Mutations in a nanobody modelled against a Nitrososphaera winged helix-turn-helix transcriptional regulator

The target is a winged helix-turn-helix transcriptional regulator from Nitrososphaera, possibly a single domain of it: MKRDRRNFYPSLRVISKILRILLENPTITRTDLCQKAGLNYSRFLNHLDWLGQKGIIELKLDSCRVVVTLTKNGREFTMMLNQNNIR

The starting nanobody, numbered sequentially along its chain, is: QVQLQESGGGLVQPGGSLRLSCAASGTDLSLSGNGWYRQAPGKERELVASIFRGDVILYAESVEGRFTISRDNVKNTLYLQMNSLKPEDTAMYYCRDGLSGSWGQGTQVTVSS

In silico complex, binder last:
Amino acid sequence: MKRDRRNFYPSLRVISKILRILLENPTITRTDLCQKAGLNYSRFLNHLDWLGQKGIIELKLDSCRVVVTLTKNGREFTMMLNQNNIR
Amino acid sequence: QVQLQESGGGLVQPGGSLRLSCAASGTDLSLSGNGWYRQAPGKERELVASIFRGDVILYAESVEGRFTISRDNVKNTLYLQMNSLKPEDTAMYYCRDGLSGSWGQGTQVTVSS
Repeated sequence: MKRDRRNFYPSLRVISKILRILLENPTITRTDLCQKAGLNYSRFLNHLDWLGQKGIIELKLDSCRVVVTLTKNGREFTMMLNQNNIR
Repeated sequence: QVQLQESGGGLVQPGGSLRLSCAASGTDLSLSGNGWYRQAPGKERELVASIFRGDVILYAESVEGRFTISRDNVKNTLYLQMNSLKPEDTAMYYCRDGLSGSWGQGTQVTVSS
């Protein structure tokens, strides 16, 4: 685990949780997103970096603050992940 | 109309390998995201691996490093290479096409001594 610092691999559960929060909160700061996800900040930032690198999220300026938002590809990806459950 | 046919399951010893295939007709797997899911007796169906636009790939933590999802767009077939299999991987495995929302009928994987 510590030996994988050079190669980050995201957790599906964490990615899914972050994306659900972003779908429900289109204008949210990184700090608020991290708090809602209930994650350690370092782990959260690694997942955000991965999401940004894959073009799923982007950072935007909204009224003097920087918010996290889903890209068009990010919304499609989130909807695909959410379509898989019936009880 | 849309049909997904899984194959490649079977009985294997711990540490063994299997390669699952999901041949699709009536849909084009390359137009959306696809995934492999599994359901063990008495448990809910869970996502094991997903591939979106060919370059966004995610795995469940329990299979990371052991399983590899891939897709052959010419054959319209989704694959799951499963290595280092464990008894807890025993389940019915299903593929799903995100565009159609369709499921296959499943293929059984049993990992036992």

All structures and effects on binding described here are computational predictions, not laboratory measurements.

The first design mutates the starting nanobody from R to G at position 53 and L to P at position 58, both in CDR2. Computed binding goes down sharply, and no reliable complex emerges. In the start, R53 forms a salt bridge with target E76 and a hydrogen bond to target N73, while L58 lies against target P10, L12, I15, W50 and F77. Glycine removes the charge and proline constrains the backbone, so either could be responsible. The start remains the reference.

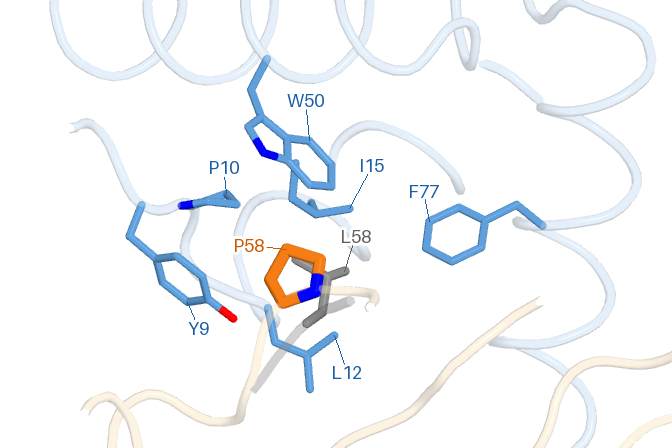
L to P at position 58, overlaid on the earlier pose near target L12, W50 and F77, with the old side chain gray, the new one orange and target residues blue. These views use one predicted model apiece and draw its polar contacts as dashes; some don't hold up in repeat predictions, and the text doesn't count them.

The next design combines F to L at position 52 in CDR2 with R to W at position 96 in CDR3. It is predicted to bind more tightly and becomes the reference. The pose shifts, and L52 contacts target N73, E76 and F77, where F52 contacted E76, F77 and M80. W96 gives up the arginine's hydrogen bond to the target Q83 backbone but rests against both Q83 and M80, a plausible fit of an aromatic ring to methionine. Binder S32 and G33 gain hydrogen bonds to target E76, while R53 loses its contact with N73. Neither mutation can be credited alone.

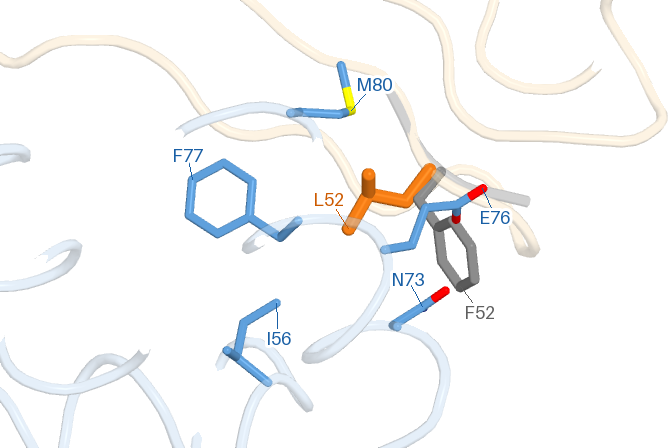
F to L at position 52, with the old binder overlaid on the new pose, near target N73, E76, F77 and M80.

With G to Y at position 33 in CDR1 and Y to R at position 59 in CDR2, the predicted effect is strongly negative. In the reference, the backbones of G33 and Y59 hydrogen-bond to target E76 and Y9, respectively. The variant has no dependable pose, so the contacts cannot show whether the added ring or the added charge is at fault.

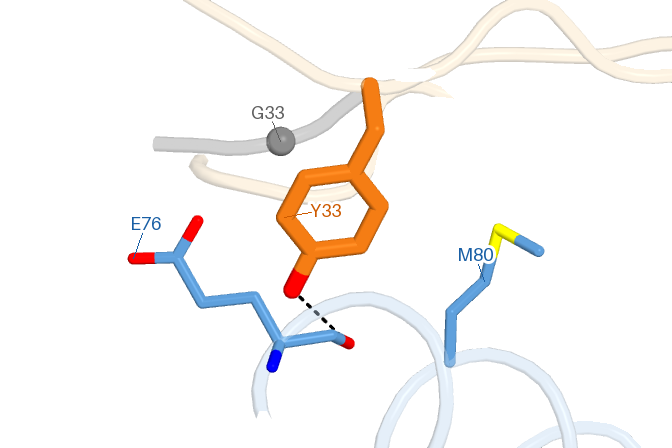
G to Y at position 33, near target E76 and M80.

Another design carries G to E at position 54 in CDR2 and W to R at position 96. Computed binding goes down. Binder position 54 has no stable target contact with either residue, while R96 only grazes target M80 and Q83, where the tryptophan packed. The pose moves, trading the hydrogen bonds from binder S32 and G33 to target E76 for polar contacts from binder R53 and D55 to target K54. Lost tryptophan packing is a likely cause, although it is not tested separately.

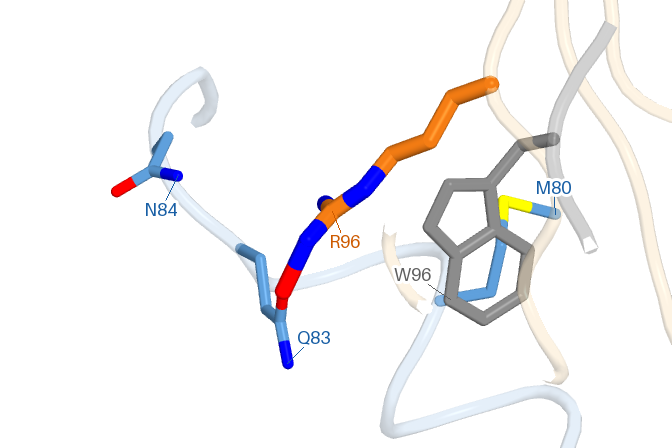
W to R at position 96, near target M80, Q83 and N84.

Pairing G to F at position 33 with V to T at position 56 in CDR2 gives a design predicted to bind much more tightly, and it becomes the reference. F33 replaces the glycine's backbone hydrogen bond with packing against target E76, M79 and M80. T56 hydrogen-bonds to target N73, which the valine only brushed. Binder L47 also reaches target M80, and R53 adds contacts with E76, while S32 loses its bond there. Covering the two methionines with a nonpolar ring probably helps, but the two mutations share the result. Position 33 can evidently hold a ring, so the earlier loss with tyrosine may reflect its hydroxyl, the accompanying R59 or the absence of T56.

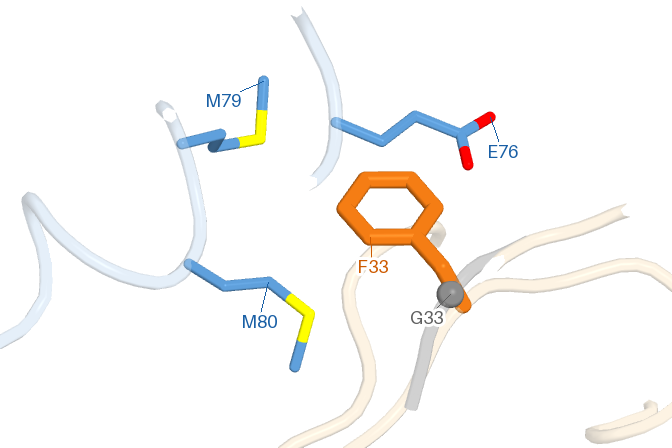
G to F at position 33, near target E76, M79 and M80.

On this reference, L to F at position 52 has a large negative predicted effect. L52 sits against target N73, E76 and F77, and restoring phenylalanine leaves no trustworthy pose. Because the starting nanobody accommodates F52, the problem seems to depend on context, perhaps crowding now that F33 also lies against target E76.

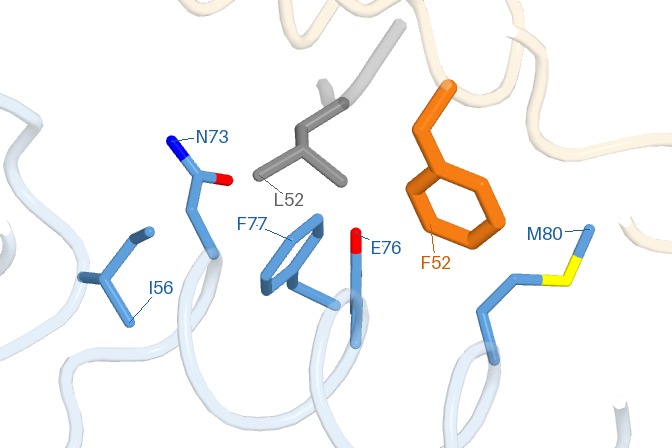
L to F at position 52, near target N73, E76 and F77.

A design with T to D at position 56 and L to I at position 58 is predicted to bind far more weakly and is not placed with confidence. In the reference, T56 bonds to target N73, and L58 fills a largely hydrophobic patch of target W50, K54, I56 and F77. Aspartate brings a charge that is costly to bury, and isoleucine moves the branch closer to the backbone. This pair does not separate the two effects.

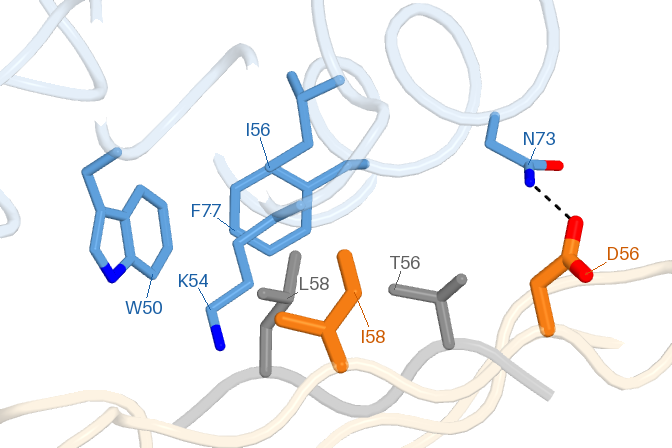
T to D at position 56 and L to I at position 58, near target W50, K54, I56, N73 and F77.

Computed binding also falls steeply with F to Q at position 33 and L to F at position 52, again without a reliable pose. Glutamine puts a polar amide where the ring covered target M79 and M80. However, F52 alone causes a large loss, so the design says little about glutamine.

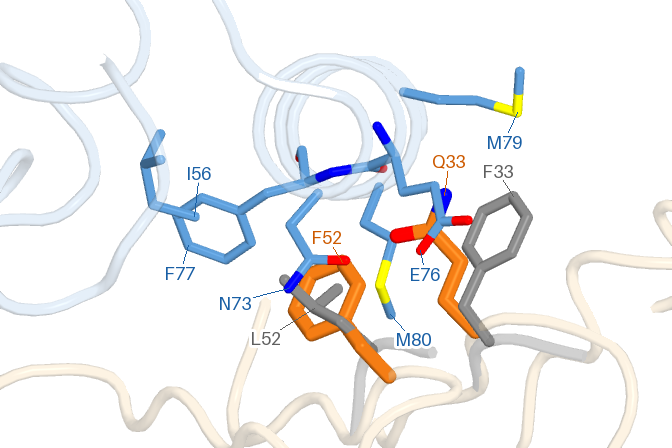
F to Q at position 33 and L to F at position 52, overlaid on the earlier pose near target N73, E76, F77, M79 and M80.

For L to A at position 52, the predicted effect is strongly negative, and the placement is uncertain. Alanine is probably too short to keep the leucine's contacts with target N73, E76 and F77. Together with the phenylalanine result, this suggests a narrow size requirement.

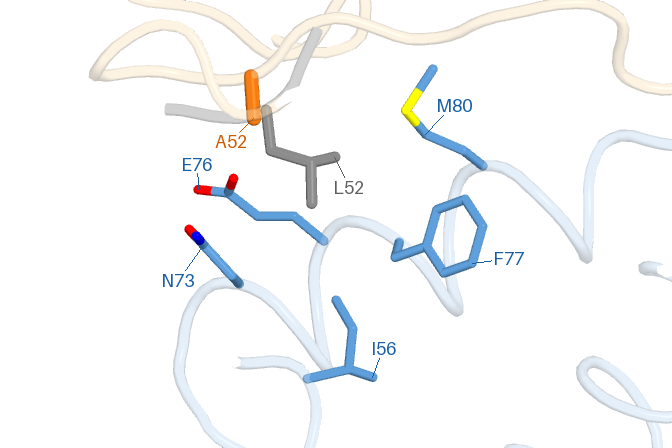
L to A at position 52, overlaid on the earlier pose near target N73, E76 and F77.

When F to M at position 33 accompanies L to I at position 58, computed binding goes down by a large margin. M33 contacts target E76, F77 and M80 but no longer M79, and I58 keeps target W50 and F77 but not K54 or I56. Binder Y37, L47 and S50 lose contacts with target Q83, N84 and M80, respectively. New contacts from binder T56 and I57 to target K54 apparently do not compensate.

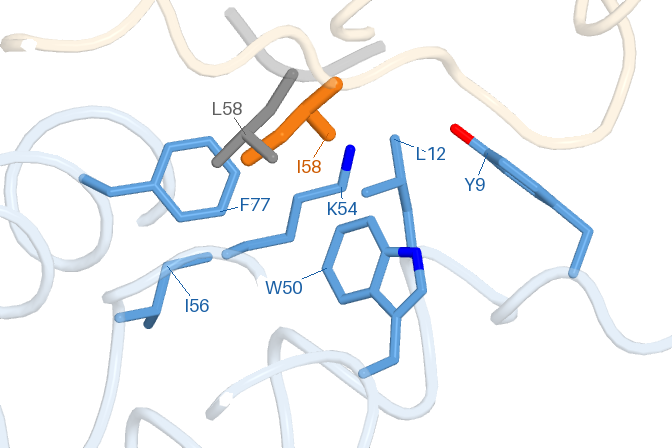
L to I at position 58, near target W50, K54, I56 and F77.

A single mutation in CDR2, S to L at position 50, yields much weaker predicted binding and no credible complex. The small serine lies against target M80, which binder F33, L47 and W96 also contact. Leucine suits methionine chemically, but there may be no room for it.

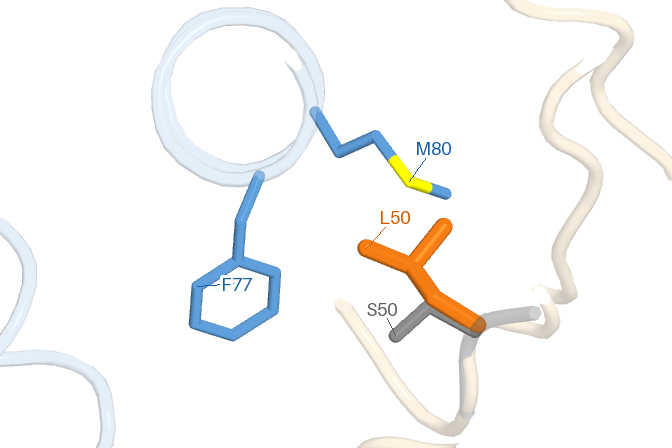
S to L at position 50, overlaid on the earlier pose near target F77 and M80.

Mutating N to V at position 34 in CDR1 lowers computed binding greatly and leaves the pose unresolved. N34 makes only a marginal contact with target M80, so the contacts do not explain the loss. An effect on the conformation around neighbouring F33 is possible.

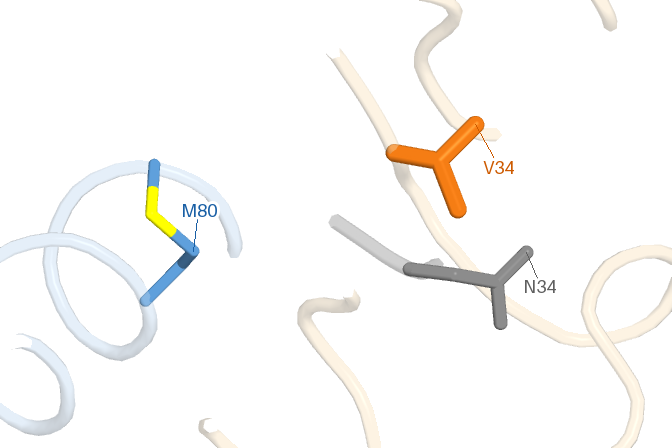
N to V at position 34, near target M80.

The design with L to Q at position 52 and Y to D at position 59 is predicted to bind far more weakly, with no dependable pose. Glutamine places a polar group where leucine met target F77, and aspartate adds a charge at the residue whose backbone bonds to target Y9. The loss fits the sensitivity of position 52, but either mutation could account for it.

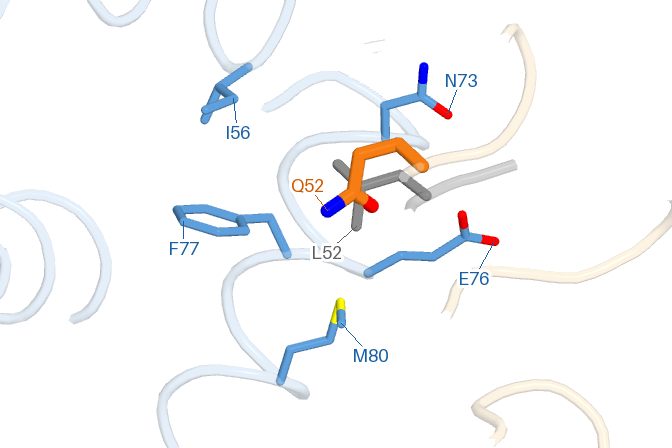
L to Q at position 52, near target N73, E76 and F77.

S to V at position 50 together with T to Q at position 56 has a large negative predicted effect, and the complex is again uncertain. Valine, like leucine, may crowd target M80, while the longer glutamine may not reproduce the threonine's bond to target N73. Their contributions cannot be separated.

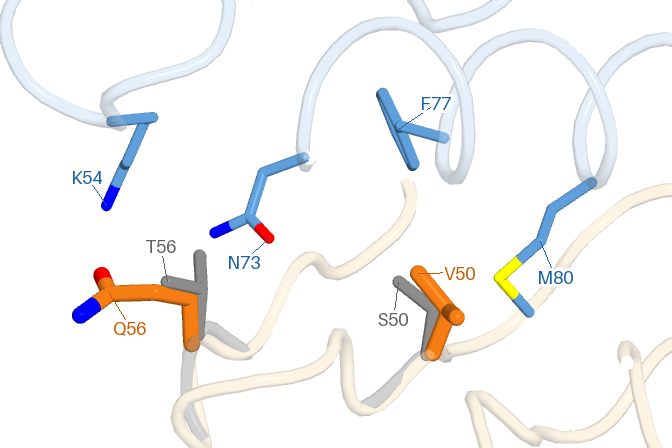
S to V at position 50 and T to Q at position 56, overlaid on the earlier pose near target K54, N73, F77 and M80.

With R to E at position 53, computed binding drops sharply and no reliable pose remains. R53 lies against target E76 and forms a salt bridge with it, while its backbone bonds to N73 and E76. Reversing the charge probably turns attraction into repulsion, and target K72 nearby does not appear to offset this.

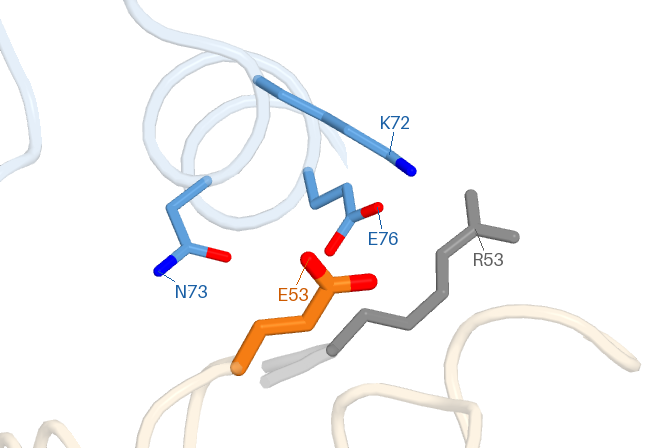
R to E at position 53, near target K72, N73 and E76.

The design carrying only L to I at position 58 is predicted to bind more tightly and becomes the reference. I58 contacts the same target residues as leucine: W50, K54, I56 and F77. The backbone of binder I57 gains a hydrogen bond to target K54, while the T56 bond to N73, the R53 backbone bond to E76 and the L47 contact with L81 disappear. These contacts do not clearly explain the gain, though isoleucine's preference for an extended backbone may help. The result points to D56 and M33 as the likely liabilities in the earlier pairs containing I58.

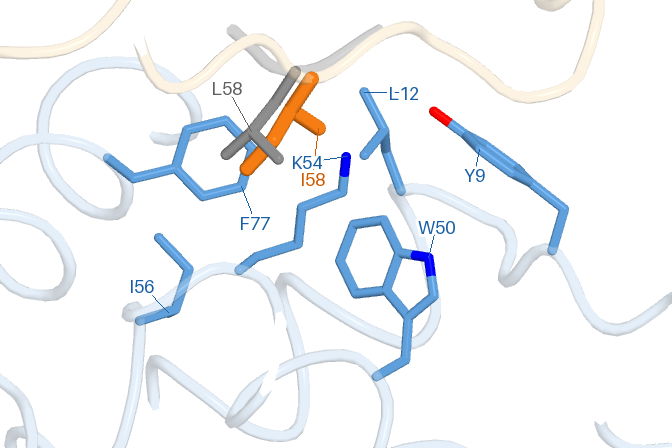
L to I at position 58, near target W50, K54, I56 and F77.

This is the best design overall, with a confidently modelled interface and much tighter predicted binding than the start. It carries F33, L52, T56, I58 and W96: QVQLQESGGGLVQPGGSLRLSCAASGTDLSLSFNGWYRQAPGKERELVASILRGDTIIYAESVEGRFTISRDNVKNTLYLQMNSLKPEDTAMYYCWDGLSGSWGQGTQVTVSS

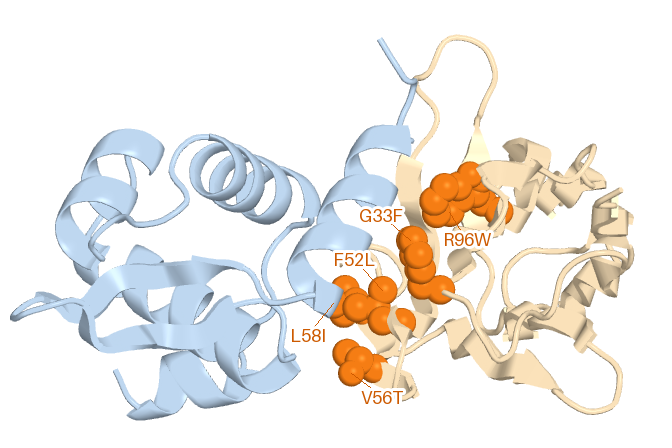
The final complex, with the target pale blue, the binder pale orange and the side chains that differ from the start shown as orange spheres.

The predictions favor a binder that covers the target's hydrophobic helical surface with closely fitted side chains. Phenylalanine at binder position 33 and tryptophan at 96 cover target M79 and M80, leucine at 52 meets target N73 and F77, and isoleucine at 58 fills the patch around target W50 and F77. Framework L47 adds packing against target L12, F77 and M80. Around this core, the predictions favor arginine at 53 opposite target E76, a small serine at 50 and a small, uncharged residue such as threonine at 56. Hydrogen bonds from the backbones of binder I57 and Y59 to target K54 and Y9, and framework contacts with target M80, Q83 and N84, complete the interface. On the evidence of single mutations, the changes to avoid are phenylalanine or alanine at 52 in this setting, leucine at 50, glutamate at 53 and valine at 34. Methionine at 33, aspartate at 56 and arginine at 96 also appear unfavorable, though that evidence comes from paired mutations.